# Side-chain changes in a nanobody against 3-oxoacyl-ACP reductase

The target is 3-oxoacyl-ACP reductase, an enzyme that reduces a keto group during fatty acid synthesis.

Target sequence: MLPPKTVVISGGSKGLGAAMISAFLNKGYRVATFSRQSNGFITQQQLSNTNFFYWESVDANDLSKIKSFVNNVNSKFGHIDILINNIARLAEGLLVFSSDNEIISLLNTNILAPIILTRECSKSMLKRNTGVILNVSSINAIKGHKGVSLYSATKAALDGMTRSLAREFGPANIRINSLVPGFFDSDMVSYLSENRRKQILKRTPIGRLSKIEEISKVALFICSEEAAFITGQNIVVDGGISC

Starting nanobody sequence: EVQLVESGGGLVQAGGSLRLFCAASGFTFKHYTDAWLRQAPGKRREWVADIDSGGRTNYADSVKDRFTISRDNAKNTVSLQMNSLKPEDTAIYFCARVAYERVPSDGSVPNVKAYWGQGTQVTVSS

This is the structural model for those sequences.
Amino acid sequence: MLPPKTVVISGGSKGLGAAMISAFLNKGYRVATFSRQSNGFITQQQLSNTNFFYWESVDANDLSKIKSFVNNVNSKFGHIDILINNIARLAEGLLVFSSDNEIISLLNTNILAPIILTRECSKSMLKRNTGVILNVSSINAIKGHKGVSLYSATKAALDGMTRSLAREFGPANIRINSLVPGFFDSDMVSYLSENRRKQILKRTPIGRLSKIEEISKVALFICSEEAAFITGQNIVVDGGISC
Amino acid sequence: EVQLVESGGGLVQAGGSLRLFCAASGFTFKHYTDAWLRQAPGKRREWVADIDSGGRTNYADSVKDRFTISRDNAKNTVSLQMNSLKPEDTAIYFCARVAYERVPSDGSVPNVKAYWGQGTQVTVSS
Repeated sequence: MLPPKTVVISGGSKGLGAAMISAFLNKGYRVATFSRQSNGFITQQQLSNTNFFYWESVDANDLSKIKSFVNNVNSKFGHIDILINNIARLAEGLLVFSSDNEIISLLNTNILAPIILTRECSKSMLKRNTGVILNVSSINAIKGHKGVSLYSATKAALDGMTRSLAREFGPANIRINSLVPGFFDSDMVSYLSENRRKQILKRTPIGRLSKIEEISKVALFICSEEAAFITGQNIVVDGGISC
Repeated sequence: EVQLVESGGGLVQAGGSLRLFCAASGFTFKHYTDAWLRQAPGKRREWVADIDSGGRTNYADSVKDRFTISRDNAKNTVSLQMNSLKPEDTAIYFCARVAYERVPSDGSVPNVKAYWGQGTQVTVSS
């Protein structure tokens, strides 16, 4: 009997990350994640899924700790089959008011951490000639919006990495794609003005925000064997708002 | 021998209060989180509140501002003060601990273990 597959999901303590962790655990995957701090979701998974769930306290700005996290997951679970680069920090504001330190911190979290995670996790995948990588991007990377220029740049960087690495990893039976969610019920959306929410609903062909589970189910599909011929793609899940 | 033992459960009318206690013994870990979870009939076990070794607390939305988790390190006990109880709070309440036998400072893999109490029944009558 083959051992369960191992999924690394960065930034899994809340929101889409937590939803994806729950979805993969319910399918029998072993799941490892990190976040700066623990919370009730992490504690619940540690208690309910002790042998299938692994969490570390890691600040994504600390790239050396990201490398040690991957080493610890390999030691704990033996190998890594799937990487989901989900960690991201939203940055809002006009570019002219962004401080150097805020910019560097954003780049470290949204770009460098995914790059380092991908490099370290792919070592296990290359050795085993199998793997899946999913970069969680954003419609902000493909459609311009005022006040999110730095965030948009960081998400677009992931889409470029997806396309290039698909060519590198294809011969090794490793698929890599970007998941491009639109607006869904989350902490990032809860603070939008009523007028902004009305505009989003009006412009969305399906006419509503996504349920977070609709996004995590697509992540499960893309990472499954049923998506074996899908690589190098942006998979947009936005109710049509960006079409 | 590692043990968690709950007490303080019982029957209470809606709007009332109860205080649950969890006595921990046989533990030597430096890093841990104590938690209360509950299971209502026919439902999955749900997380209620937790408190880490440094005293940081978290609460489920359904109990926030009504329940208070606390720890008495001298007595090695964790308690859950439950105020303004509702019939929906009826459940078996479990004390649990997530313990880290080693914190990785030298690259070694942390050994995480979960420990459970036997549970104590809380019944809230309407």

The site on the target comprises a helix bearing G40, T43, Q44, Q46 and L47, a strand running from F53 to S57, a second helix bearing K65, S68 and N72, and nearby loop residues such as N39 and T50. Numbering is sequential along each chain and follows no antibody scheme.

All structures and effects on binding described here are computed predictions, not laboratory measurements. Each round mutates the best design so far and is compared with it.

## Round 1: R97A + D106N + P110R

With R97A + D106N + P110R, all in CDR3, predicted affinity is far higher. Binder D106 has no lasting contact, whereas N106 hydrogen-bonds to target E56 and S68 and rests against K65. Binder P110 lies against target Y54 and N72, while R110 lies against Y54 and E56. Position 97 only grazes target L47 in either form.

The nanobody also shifts: its V103 reaches target E56, its S105 hydrogen-bonds to target S68, and its V109 pairs backbone to backbone with target S57. Removing a negative charge and adding a positive one near the acidic E56 plausibly helps, though no mutation is isolated. All three carry forward.

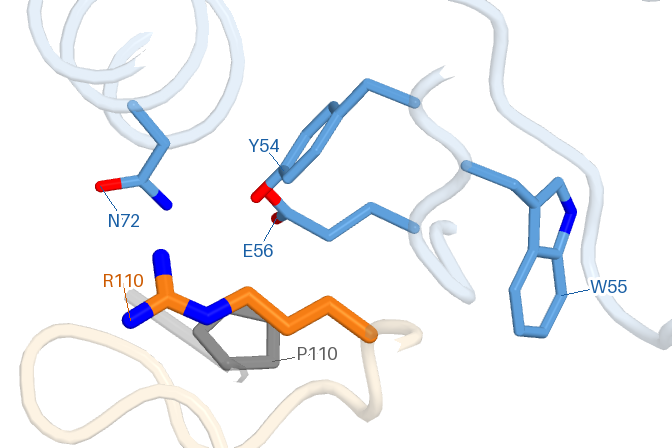
P110R, with the old binder laid onto the new pose, showing the old side chain in gray, the new in orange, and target Y54, W55, E56 and N72 in blue. Each close-up shows one of several predicted models, with close polar atoms joined by dashes; some don't hold up in repeat predictions, and the text doesn't count them.

## Round 2: N58I

The CDR2 variant N58I is expected to be a stronger binder. Asparagine sits against target G40, and isoleucine sits against N39 instead. Elsewhere, binder W47 gains contact with target T43, and binder V109 with target W55. A nonpolar side chain may fit this loop better and help seat the wider interface. N58I is kept.

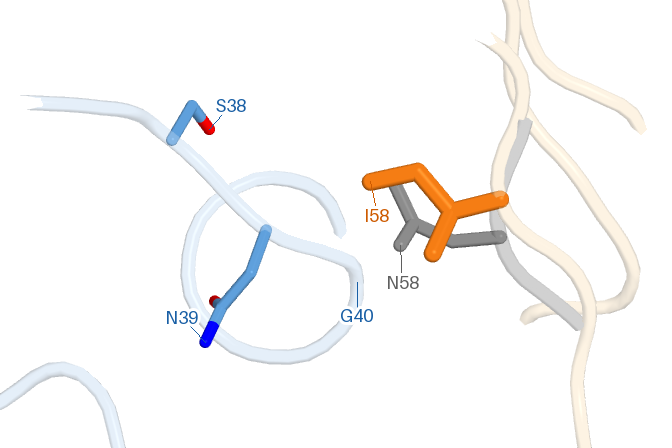
N58I beside target S38, N39 and G40.

## Round 3: N106S + N111F + A114G

N106S + N111F + A114G leaves predicted affinity about the same. Binder S106 still touches target K65 but loses S68. The hydrogen bonds from binder N111 to the backbone of target F53 and W55 give way to a main-chain bond between F111 and W55, and phenylalanine contacts target T50 as well as Q46. Binder G114 largely gives up alanine's contact with target L47 and T50. Gains and losses may cancel, and the round 2 design stays in place.

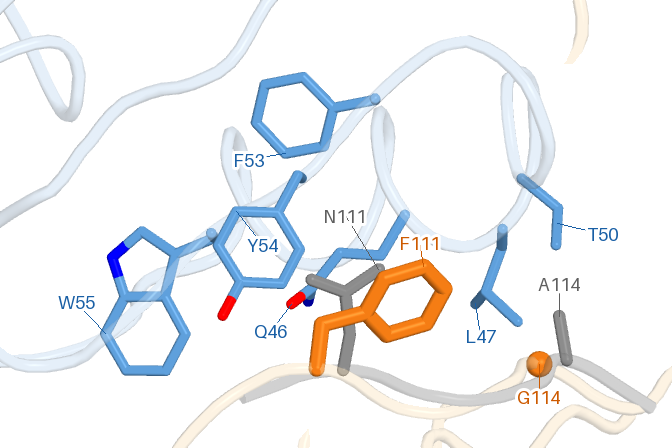
N111F and A114G with target Q46, L47, T50 and F53 to W55.

## Round 4: V109T + R110F + Y115V

The calculation strongly disfavors V109T + R110F + Y115V. Beforehand, binder V109 touches target W55 and bonds to S57, binder R110 hydrogen-bonds to target Y54 and lies against E56, and binder Y115 only brushes target L47. The variant cannot be placed reliably, so its contacts are unknown. Phenylalanine lacks arginine's charge and hydrogen-bond donors, which is one possible cause.

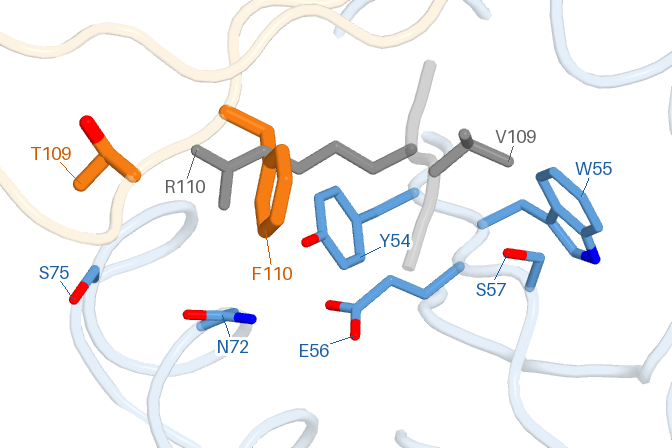
R110F and V109T, laid onto the earlier design's pose, near target Y54 to S57, N72 and S75.

## Round 5: A97F + V103Q + N111W

For A97F + V103Q + N111W, predicted affinity is much lower. In the best design so far, binder A97 is marginally in contact with target L47, binder V103 meets target E56, and binder N111 bonds to the target strand. Every replacement is larger, so crowding is conceivable, but there is no dependable structure to locate it.

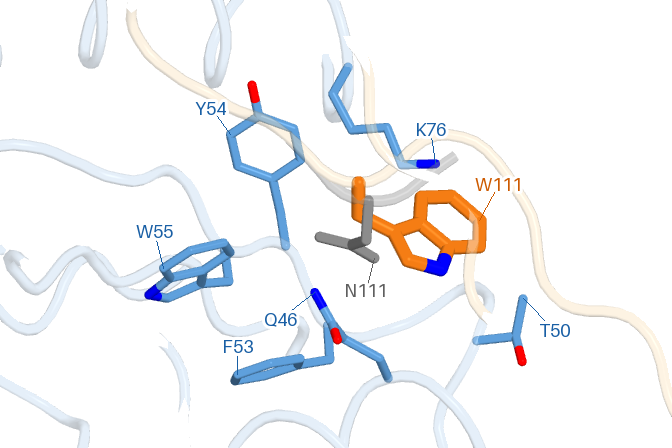
N111W among target Q46, T50, F53 to W55 and K76.

## Round 6: I58Y + V98I + N111V

The modelled interaction gets much weaker with I58Y + V98I + N111V. These mutations alter binder I58 at target N39, binder V98 at target Q46 and L47, and binder N111 at the strand. Valine cannot reproduce asparagine's side-chain hydrogen bonds, but the variant's placement is uncertain and the loss cannot be assigned to one position.

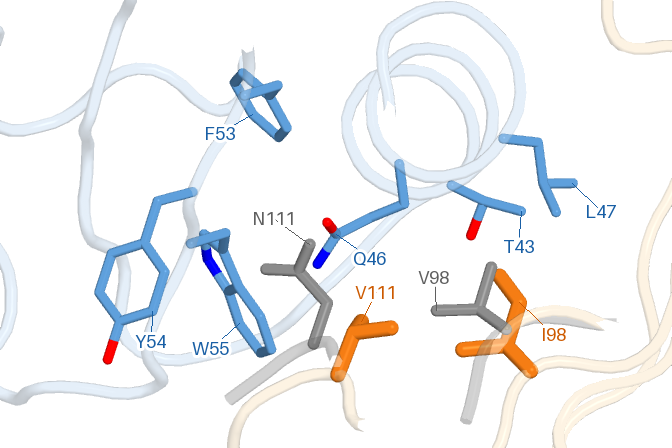
N111V and V98I with target T43, Q46, L47 and F53 to W55.

## Round 7: N111I

On its own, N111I has a large negative predicted effect. Asparagine rests against target Q46 and hydrogen-bonds to the backbone of F53 and W55; with isoleucine, no trustworthy binding arrangement emerges.

An amide suits exposed backbone because it both donates and accepts hydrogen bonds. Its loss is probably only part of the explanation, since phenylalanine is tolerated alongside other mutations in round 3. Isoleucine branches close to the main chain and may fit poorly where a flat ring finds compensating contact.

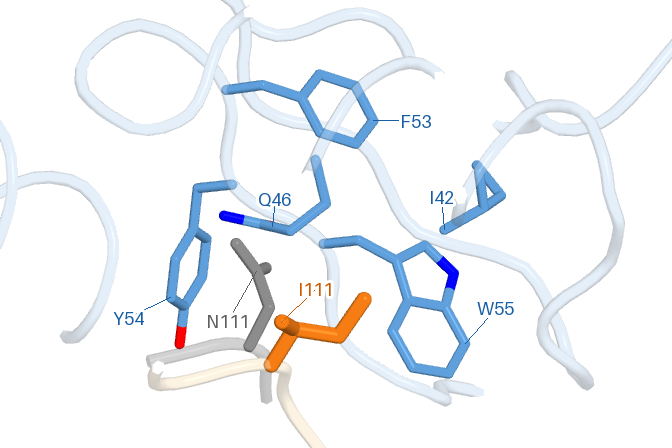
N111I beside target I42, Q46 and F53 to W55.

## Round 8: S108T + V109I + N111G

The S108T + V109I + N111G variant is expected to be a far weaker binder. The nanobody moves, and its positions 108, 109 and 111 all lose their hydrogen bonds to the target strand. Binder I109 now meets target Y54 and N72 and bonds through its backbone to S75, while T108 and G111 hardly reach the target.

New contacts appear, including a bond from binder Y100 to the backbone of target W55, but they apparently do not make up for the original strand pairing.

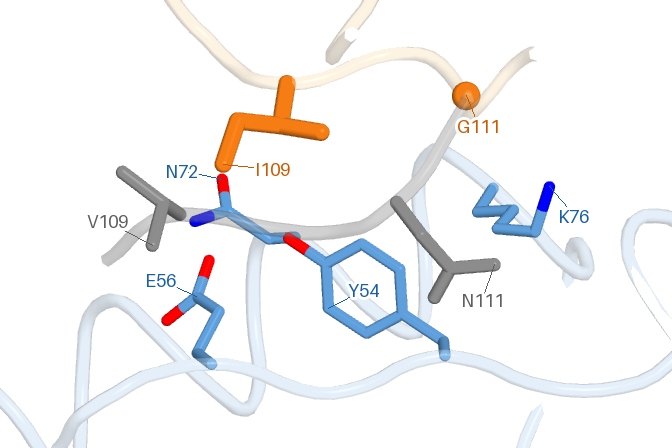
V109I and N111G, with the old binder laid onto the new pose, near target Y54, E56, N72 and K76.

## Round 9: S108H

With S108H alone, predicted affinity is far lower. Serine nestles against target E56 and hydrogen-bonds to the backbone of S57, whereas histidine merely skims target S68 and N72. Binder I58, V103 and S105 also lose their respective contacts with target N39, E56 and S68. A small hydroxyl probably fits beside the strand where an imidazole ring cannot.

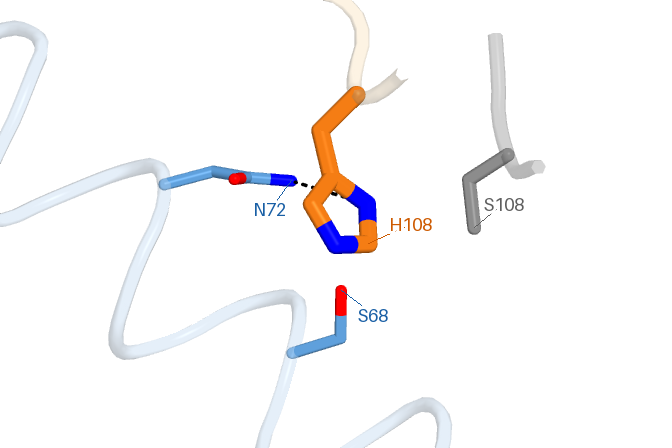
S108H, with the old binder laid onto the new pose, near target S68 and N72.

## Round 10: V98K + Y100H + N106W

V98K + Y100H + N106W is heavily disfavored by the calculation. Before the change, binder V98 covers target Q46 and L47, binder Y100 bonds to target Q46 and touches W55, and binder N106 meets target K65 and S68. The new contacts cannot be established. A charge beside leucine, a shorter aromatic side chain and extra bulk at the second helix could each contribute.

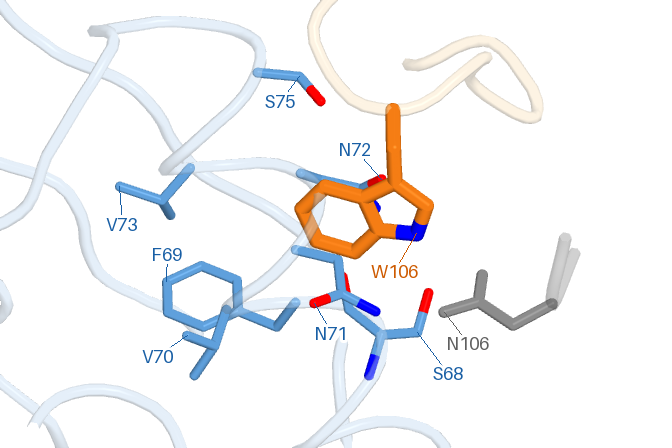
N106W, laid onto the earlier design's pose, beside target S68 to V73 and S75.

## Round 11: I58E

I58E makes the modelled interaction weaker. Glutamate keeps the contact with target N39 and adds a hydrogen bond to the backbone of G40. However, the contacts gained in round 2, binder W47 with target T43 and binder V109 with target W55, disappear. An added hydrogen bond need not be a net gain, perhaps because a carboxylate is costly to take out of water.

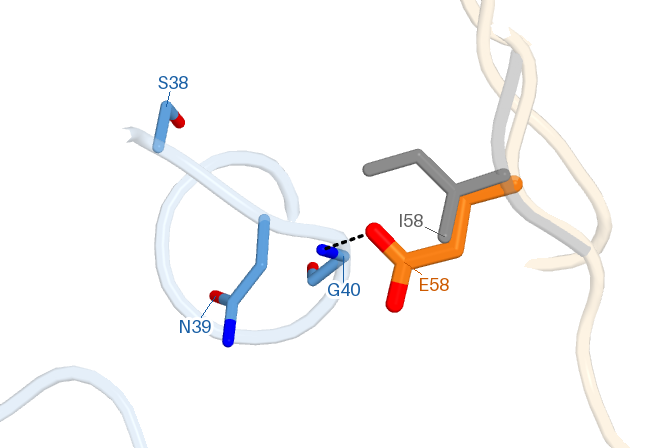
I58E next to target S38, N39 and G40.

## Round 12: A96Y + V98Y + N111I

The predicted effect of A96Y + V98Y + N111I is strongly negative. Binder A96 and V98 are compact residues lying against target L47, where tyrosines might be too large, but the variant gives no reliable geometry. Since N111I alone already causes a large predicted loss, this round says little about the tyrosines themselves.

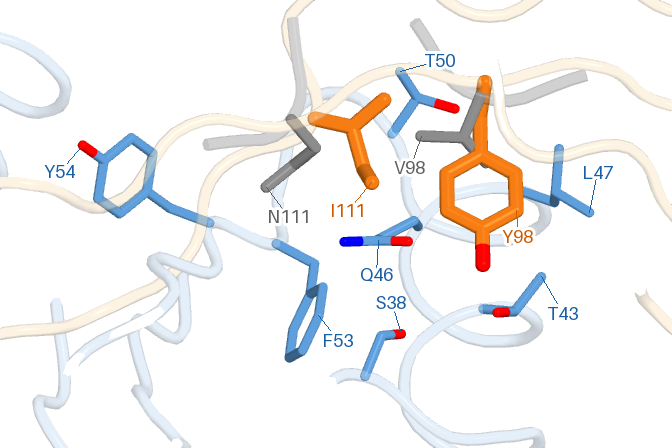
V98Y and N111I, laid onto the earlier design's pose, with target residues including T43, Q46, L47 and F53.

## Round 13: D50N + V98P + N106S

D50N + V98P + N106S is expected to give a much weaker binder. Binder D50 hydrogen-bonds to target T43, which N50 scarcely reaches. Proline at binder position 98 contacts target T43 in place of Q46 and L47, and binder S106 retains only target K65. Binder W47 and I58 also lose contacts, although binder T33 and Y100 gain some.

Because N106S is tolerated in the round 3 combination, the mutations facing the first helix are the likelier causes.

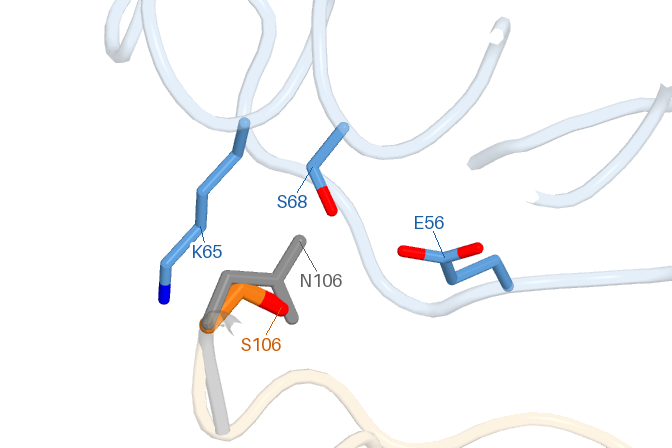
N106S with target E56, K65 and S68.

## Round 14: R110S

Predicted affinity drops steeply with R110S. Arginine hydrogen-bonds to target Y54 and lies along Y54 and E56, while the serine variant has no well-defined position on the target. Serine probably lacks both the reach to cover the tyrosine and the charge to complement the glutamate. This isolates a position that rounds 1 and 4 change only in combination.

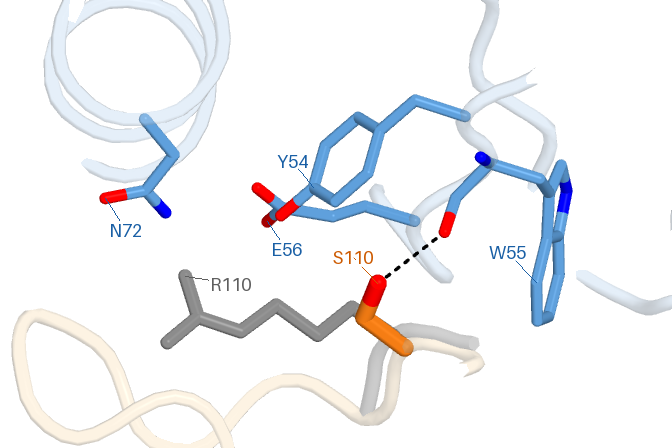
R110S near target Y54, W55, E56 and N72.

## Round 15: D50F

The calculation disfavors D50F, in CDR2, by a wide margin. Phenylalanine touches target G40 and T43 but cannot make aspartate's hydrogen bond to T43, and binder W47 loses its own contact with that threonine. The likely lesson is that covering a hydroxyl with a nonpolar ring is no substitute for giving it a polar partner.

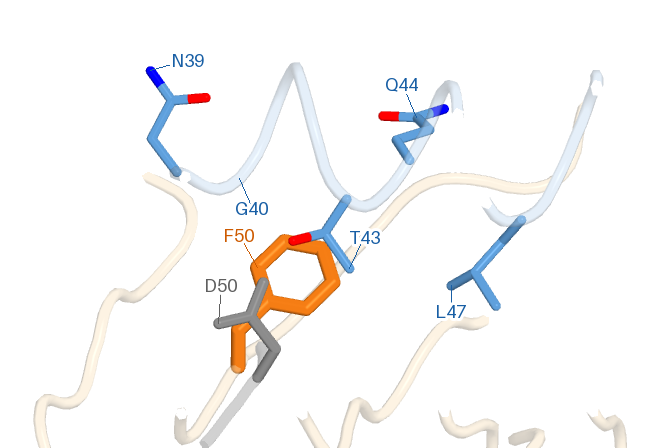
D50F with target N39, G40, T43, Q44 and L47.

## Round 16: T33F

With T33F, in CDR1, the modelled interaction gets far weaker. Threonine makes only glancing contact with target T43, and the variant cannot be positioned with confidence, so the contacts do not explain the result. There may simply be no room for a ring.

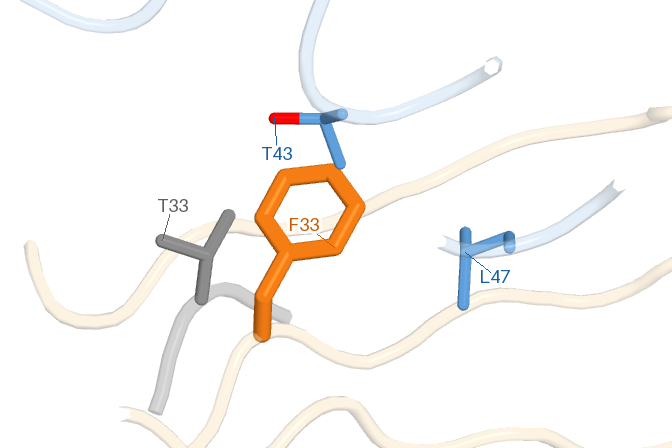
T33F near target T43 and L47.

## Round 17: N106S + V109L + K113A

N106S + V109L + K113A is favored by the calculation over the best design so far, still that of round 2. Binder S106 keeps target K65 and loses the bond to S68. Binder L109 preserves the backbone bonding to target S57 but lacks valine's contact with W55. Position 113 only grazes target T50, as lysine or alanine. These contacts do not account for the gain, and no single mutation can be credited. All three are kept.

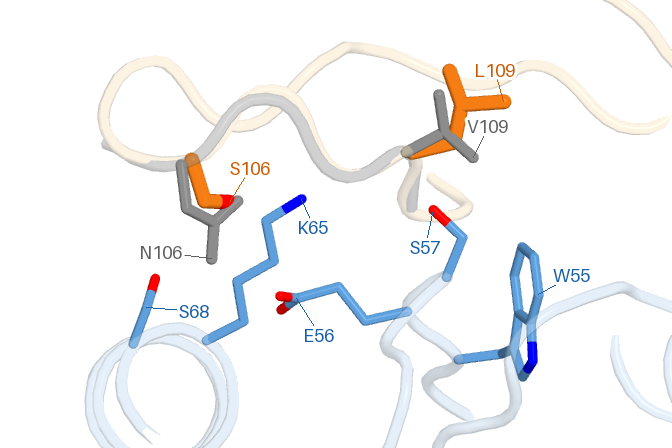
V109L and N106S with target W55, E56, S57, K65 and S68.

## The resulting design

The round 17 design is the best overall. It differs from the start by N58I + R97A + D106S + V109L + P110R + K113A, its predicted affinity is far higher, and its interface is modelled with confidence.

Final sequence: EVQLVESGGGLVQAGGSLRLFCAASGFTFKHYTDAWLRQAPGKRREWVADIDSGGRTIYADSVKDRFTISRDNAKNTVSLQMNSLKPEDTAIYFCAAVAYERVPSSGSLRNVAAYWGQGTQVTVSS

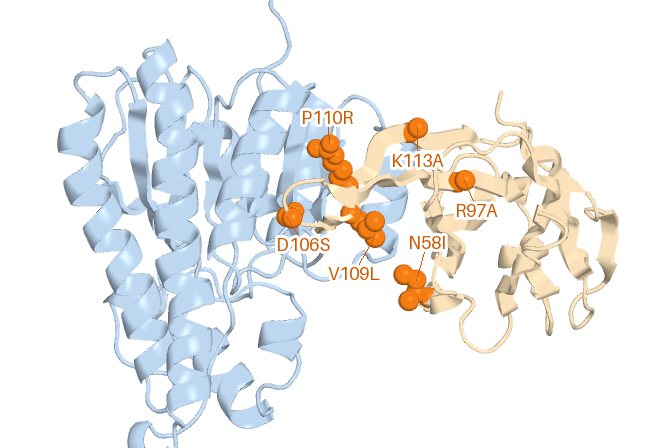
The whole final complex, with the target in pale blue, the binder in pale orange, and side chains that differ from the start as orange spheres.

## What this target wants from a binder

The predictions favor a CDR3 that follows the target strand from F53 to S57 and satisfies its backbone. Single mutations support a small hydroxyl at binder position 108, a long, positive arginine at 110 against target Y54 and E56, and asparagine at binder position 111, although phenylalanine is tolerated there in one combination. Binder position 109 bonds through its main chain as either valine or leucine.

At the first helix, the predictions favor binder D50 as a polar partner for target T43, with binder W47 alongside, and isoleucine over asparagine or glutamate at binder position 58. Target L47 is surrounded by the nonpolar binder residues L37, A96, V98, A114 and W116, while binder Y100 bonds to target Q46. At the second helix, the small polar binder residues S105 and S106 meet target S68 and K65. The residues around L47, Q46 and the second helix in these last two groups are not tested singly.

The calculations argue against rings at binder positions 33, 50 and 108, isoleucine at 111, and shortening R110 to serine. More broadly, they disfavor mutations that gain a local contact while disturbing the strand pairing or the fit around target T43.